Substitutions in a nanobody against a Paraglaciecola orphan protein

The target, an orphan protein from Paraglaciecola: MKFLLGLMLSLTLFGAVADEGDVADAALIAELKQYCNDIAEEDGTGGQNLNTFLLECVNNELTNEGYQKVEKI

The starting nanobody, numbered sequentially like the target: QVQLQESGGGLVQAGSSLRLACAATGSRRPFIRMGWYRQAPGKQRGMVAIIKLDGRTEYADSVKGRFTISRDNAKNTVYLQMNSLKPEDTATYYCHALGLKFPGGPLIEADYWGQGTQVTVSS

A model of the two together, with the target as the first chain:
Amino acid sequence: MKFLLGLMLSLTLFGAVADEGDVADAALIAELKQYCNDIAEEDGTGGQNLNTFLLECVNNELTNEGYQKVEKI
Amino acid sequence: QVQLQESGGGLVQAGSSLRLACAATGSRRPFIRMGWYRQAPGKQRGMVAIIKLDGRTEYADSVKGRFTISRDNAKNTVYLQMNSLKPEDTATYYCHALGLKFPGGPLIEADYWGQGTQVTVSS
Repeated sequence: MKFLLGLMLSLTLFGAVADEGDVADAALIAELKQYCNDIAEEDGTGGQNLNTFLLECVNNELTNEGYQKVEKI
Repeated sequence: QVQLQESGGGLVQAGSSLRLACAATGSRRPFIRMGWYRQAPGKQRGMVAIIKLDGRTEYADSVKGRFTISRDNAKNTVYLQMNSLKPEDTATYYCHALGLKFPGGPLIEADYWGQGTQVTVSS
């Protein structure tokens, strides 16, 4: 019952759906880094290295906002 | 303990303007998202406008071009300028704020809601 099997590919979605979002600019990343640093100062890092905490925190918010993750902070 | 307090609601005639404000207390850092939602009797609460930490905004289609959301992070306050009001805009308007917390486990989202302010638009 898969009426899409006959489409071949003219209507086939070729794109792996890129889950990549928009690329965040430096100003946004700096603002998020400051926000995440404030969390670390107020709540602590749970024993994590600060840089690791900040990267995870910034990437959590980037993903929630539709942006690609970054590899370094 | 974060608290949100709305103000600026009231009864106005169609075509008028109102400005809602929502002041947050109990948090020193800005919220990553603030917004306005509304609920008319018998309806589900629906998004009206959202403003993010970076200033990006989103609006419900029914209010685009008439409503403008803005925020003042120094006062921890979000505003909704409502122009060209219509009877269909009659609702209780709720302020919403979203923050992140780190209680020692994973990061969690914390949602905060105000008590609501009534906006009534008469014909």

Every structure and every change in binding here is a computed prediction, unconfirmed by measurement.

Q: Do R to W at position 56 (CDR2) and L to G at position 100 (CDR3) improve the starting binder?

A: No, predicted binding is worse. Neither version docks convincingly, so contacts cannot explain why. The starting sequence remains the template, meaning the best design so far.

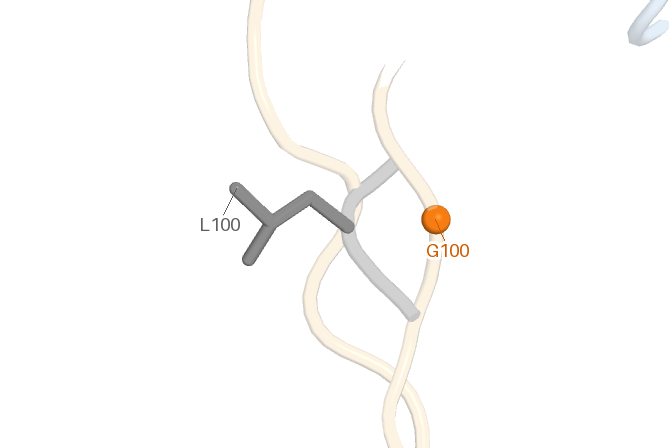
L to G at position 100, with the old binder laid onto the new pose; close-ups show old side chains gray, new ones orange and target residues blue, though none is near enough here. Dashes in these pictures mark polar contacts in a single prediction; some don't hold up in repeat predictions, and the text doesn't count them.

Q: Suppose you could order I to L at position 32, in CDR1. Would it bind better or worse than the template?

A: Far better, by prediction, and it becomes the template. The binder now settles into a definite position, with its L32 against the target's helical Y35 and E61. Leucine is isoleucine's size but branches farther from the backbone, so shape probably makes the difference.

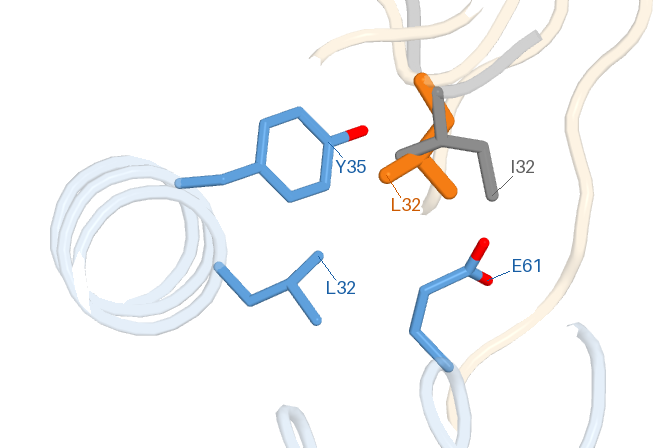
I to L at position 32, with target L32, Y35 and E61.

Q: How do you rate L to I at position 32 with K to R at position 52, in CDR2: better, worse or equivalent?

A: A far worse binder is predicted, with no reliable placement. The template's L32 touches target Y35 and E61, and its K52 forms a salt bridge with target E65. Arginine keeps that charge, so undoing the leucine is the likelier cause.

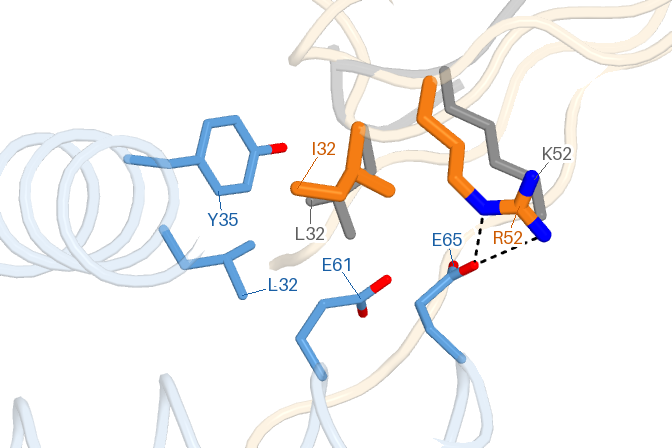
L to I at position 32 and K to R at position 52, with target L32, Y35, E61 and E65.

Q: Would swapping in L to V at position 32 improve our hit?

A: No, it is a large predicted setback, and the docking becomes uncertain. Valine branches next to the backbone, like isoleucine, and may fit poorly against target Y35 and E61. Being hydrophobic is apparently not enough.

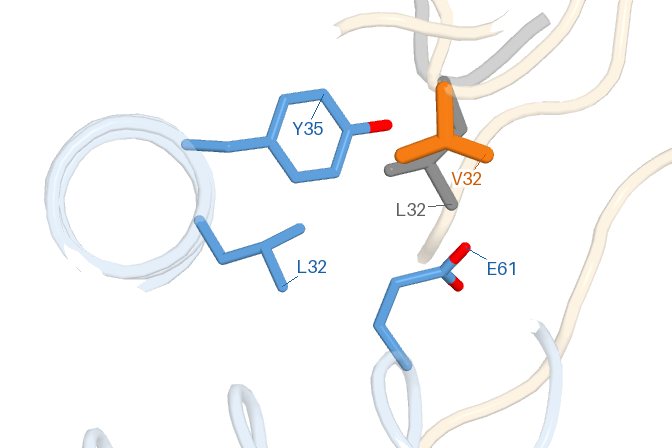
L to V at position 32, with target L32, Y35 and E61.

Q: Does L to K at position 100 reduce affinity?

A: Yes, predicted affinity falls sharply and no dependable complex emerges. The binder's L100 lies against target Y35 and I39, and its backbone hydrogen-bonds to Y35. A charge probably suits that greasy patch poorly, even on an acidic target.

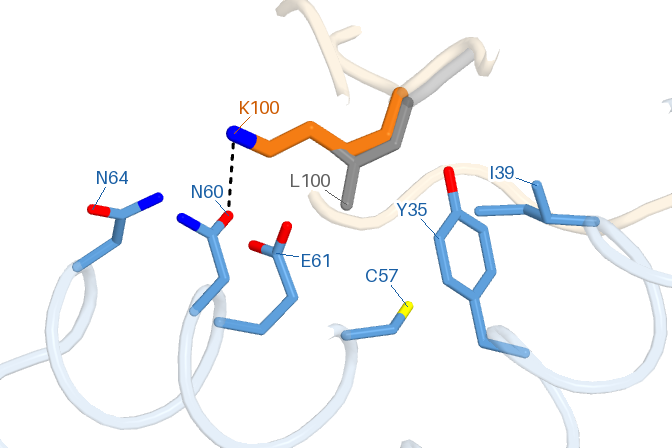
L to K at position 100, with target Y35, I39, C57, N60, E61 and N64.

Q: Do G to A at position 99 and F to W at position 102, both in CDR3, improve binding?

A: No, predicted binding is far worse, and the placement is unresolved. The template's G99 only grazes target Y35. Its F102 nestles against target F53 and the G44, T45, G46 loop, with a backbone hydrogen bond to D43. Either larger residue could crowd the site or distort CDR3.

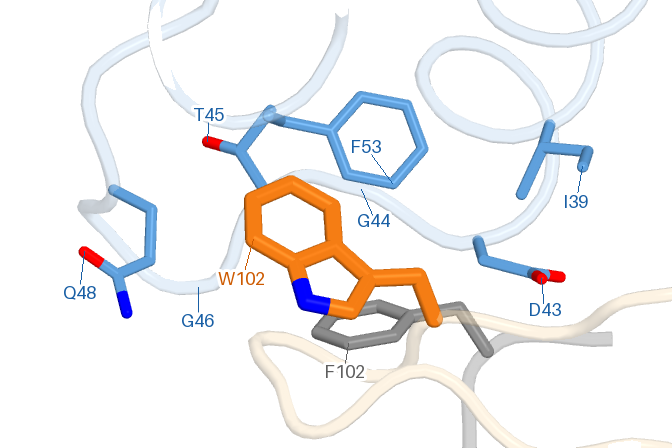
F to W at position 102, with target I39, D43, G44, T45, G46, Q48 and F53.

Q: Would a design with R to K at position 29 (CDR1) and L to F at position 107 (CDR3) bind better or worse?

A: Better, by prediction, and both substitutions enter the template. Like the arginine, K29 lies along target Y35, D38 and I39 and pairs with E42, but the salt bridge to D43 goes. Position 107 trades target I39 for F53 and N60 while keeping C57, and the binder's F102 loses target G44 and G46. Contact between aromatic rings may outweigh the losses, though neither substitution is tested alone.

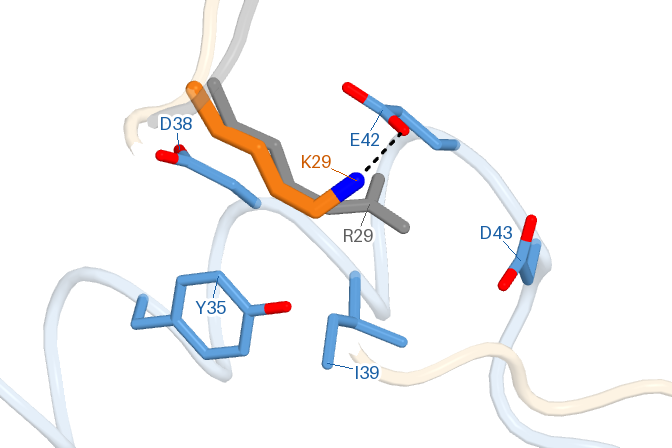
R to K at position 29, with target Y35, D38, I39, E42 and D43.

Q: Is K to Q at position 29 with L to I at position 32 better, worse or equivalent?

A: Far worse in the prediction, with no convincing docking. Glutamine cannot make K29's salt bridge to target E42, but the leucine against target Y35 and E61 goes too, so the blame is unclear.

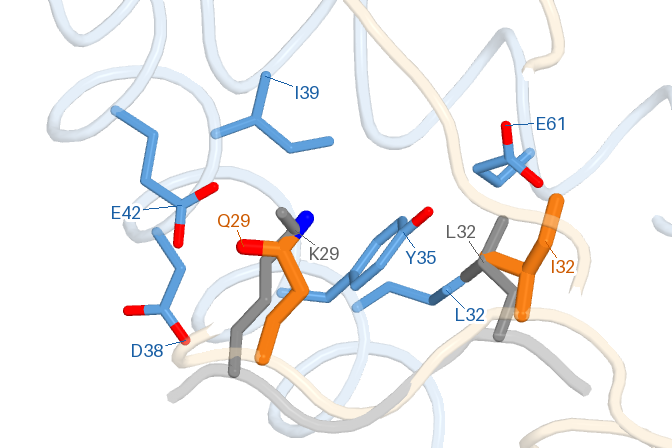
K to Q at position 29 and L to I at position 32, with target L32, Y35, D38, I39, E42 and E61.

Q: Would L to I at position 32, by itself, improve our hit?

A: No, it is a large predicted setback. Removing the leucine from target Y35 and E61 is enough to unsettle the complex. The earlier pairs containing it therefore say little about the binder's R52 or Q29.

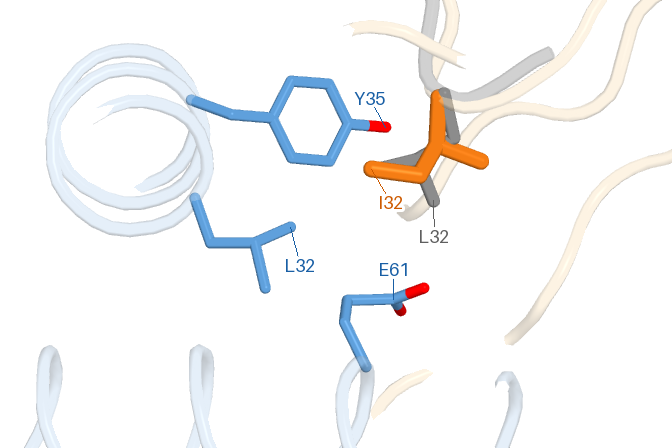
L to I at position 32, with target L32, Y35 and E61.

Q: Does F to Y at position 107 reduce affinity?

A: Yes, predicted affinity drops steeply, and the binder's position becomes uncertain. Its F107 rests on target F53, C57 and N60. Tyrosine adds only a hydroxyl, which may lack room or a hydrogen-bonding partner there.

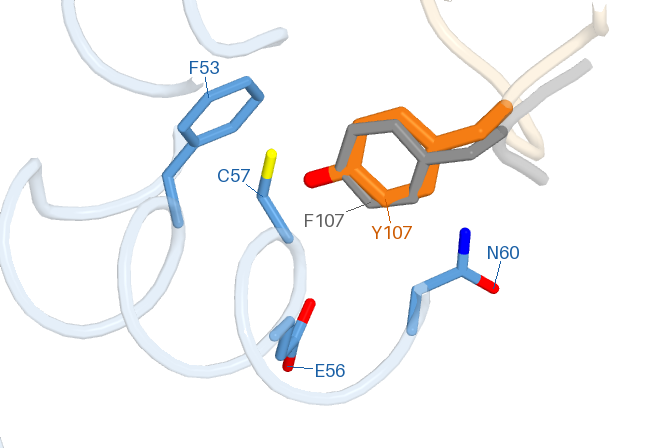
F to Y at position 107, with target F53, E56, C57 and N60.

Q: Does F to K at position 107 improve binding?

A: No, predicted binding is far worse, without a reliable placement. Lysine replaces the ring beside target F53 and C57 with a flexible, charged chain. Since leucine and phenylalanine both dock, this spot seems to want a nonpolar residue.

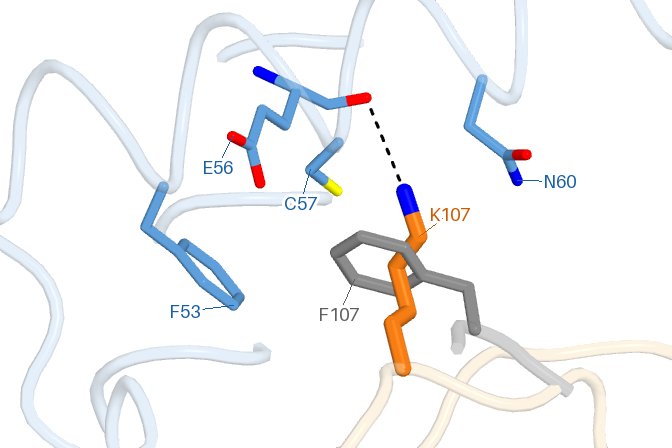
F to K at position 107, with target F53, E56, C57 and N60.

Q: If you ordered L to D at position 32 with L to G at position 53, in CDR2, would binding be better or worse?

A: Far worse, by prediction, with no settled complex. Aspartate would put a negative charge near target E61, while glycine removes the side chain touching target E31 and Y35. Either could be responsible.

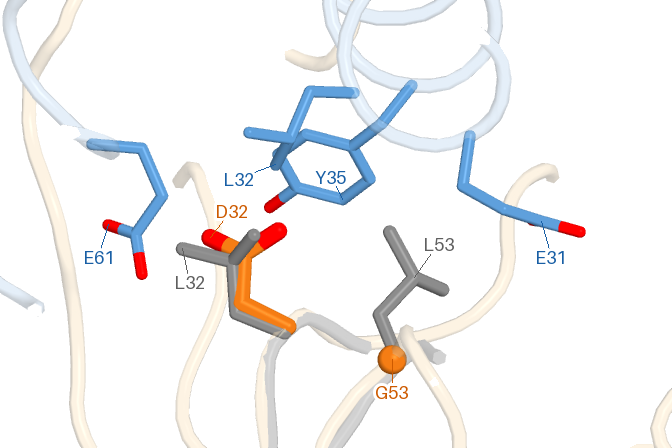
L to D at position 32 and L to G at position 53, laid onto the earlier design's pose, with target E31, L32, Y35 and E61.

Q: How does L to H at position 53 compare: better, worse or equivalent?

A: A far worse binder is predicted. Yet histidine still touches target E31 and Y35, while the binder's K29 gains a salt bridge to target D43 and leaves Y35. These contacts do not explain so large a drop; perhaps the polar ring fits less well than leucine.

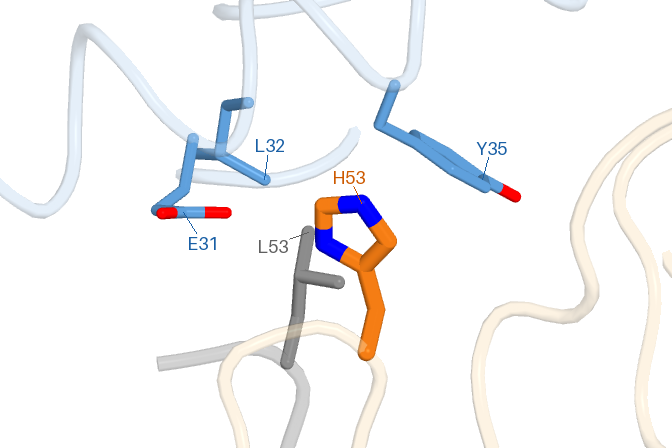
L to H at position 53, with target E31, L32 and Y35.

Q: Would P to I at position 30 (CDR1) with K to R at position 101 (CDR3) improve our hit?

A: Yes, an improvement is predicted, and this becomes the template. Proline only brushed target Y35, whereas I30 lies against E31, Q34 and Y35. Lysine hardly reached target D43, whereas R101 forms a salt bridge with it.

CDR1's other contacts shift too. The binder's S27 hydrogen-bonds to target E42 and its R28 meets D38 and E42, while its K29 leaves Y35, D38 and I39. Removing the rigid proline may let the loop resettle, but the two substitutions' contributions cannot be separated.

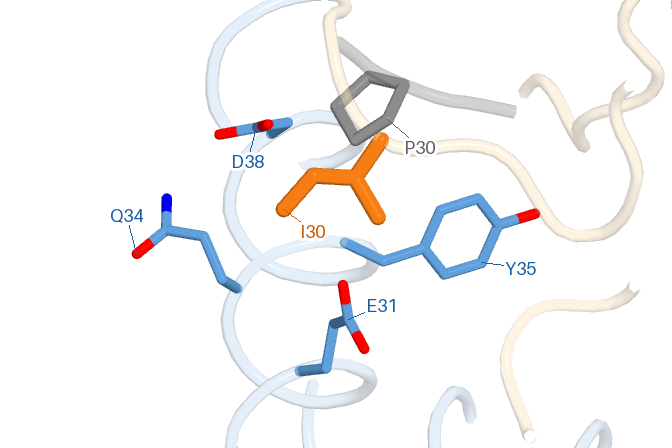
P to I at position 30, with target E31, Q34, Y35 and D38.

Q: Do L to Y at position 32 and G to K at position 104, in CDR3, reduce affinity?

A: Yes, predicted affinity falls sharply and the docking is unclear. Tyrosine may be too bulky for leucine's place against target Y35 and E61. The binder's G104 makes no consistent contact, but losing glycine could still alter the loop.

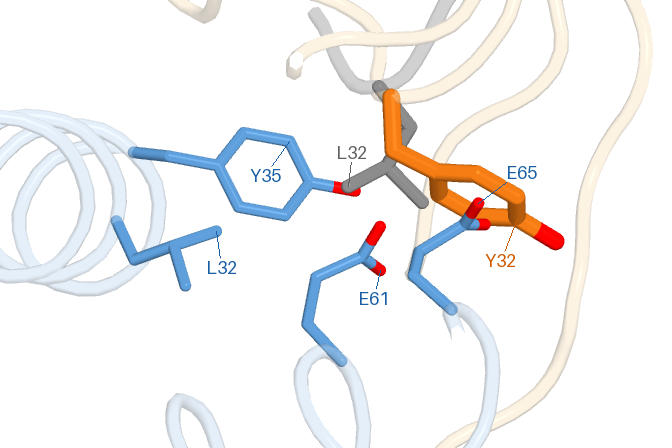
L to Y at position 32, with target L32, Y35, E61 and E65.

Q: Does L to T at position 100 improve binding?

A: No, predicted binding is worse. Threonine keeps the backbone hydrogen bond to target Y35, adds hydrogen bonds to Y35 and E61, and touches Y35 and I39. Elsewhere, the binder's R33 gains a salt bridge to target E65, and its F107 moves from target I39 toward E56 and N60. Its I30 and L32 lose target E31 and E61, respectively. The new polar contacts may not repay the disturbed packing.

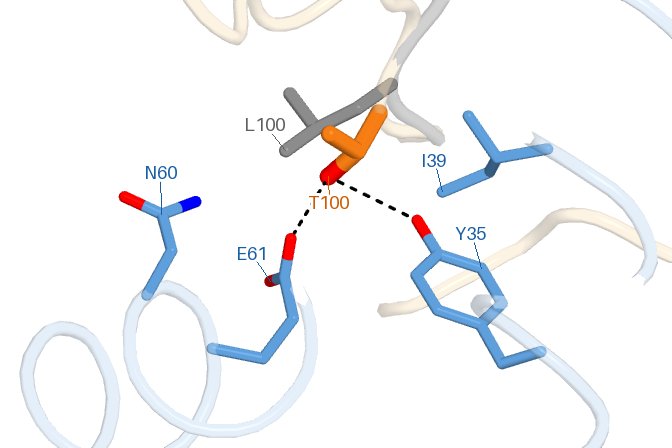
L to T at position 100, with target Y35, I39, N60 and E61.

The best design overall is predicted to bind far better than the start, in a well-defined complex. It carries K29, I30, L32, R101 and F107: QVQLQESGGGLVQAGSSLRLACAATGSRKIFLRMGWYRQAPGKQRGMVAIIKLDGRTEYADSVKGRFTISRDNAKNTVYLQMNSLKPEDTATYYCHALGLRFPGGPFIEADYWGQGTQVTVSS

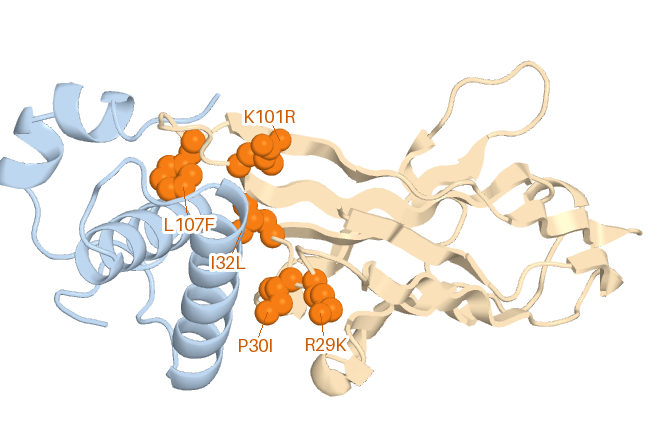
The final complex, with the target pale blue, the binder pale orange and side chains that differ from the start as orange spheres.

So what does this target want? The predictions favor closely fitted nonpolar side chains on its helices. Around target Y35, that means leucine at binder position 32 above all, with I30 and L100, and with L53 against target E31 and L32. They also favor phenylalanines at 102 and 107 against target F53.

Around that core, the modelled binder meets acidic residues with positive ones: R28 pairs with target E42, R101 with D43, K52 and R56 with E65, and framework R71 with E31. The binder's S27, N73 and D54 add hydrogen bonds to target E42, E31 and Y67, respectively, although D54 sits near the like charge of E65.

The predictions argue against isoleucine or valine at binder position 32, histidine at 53, lysine or threonine at 100, and tyrosine or lysine at 107. Even on this acidic target, they favor keeping charged and polar side chains out of the hydrophobic contacts.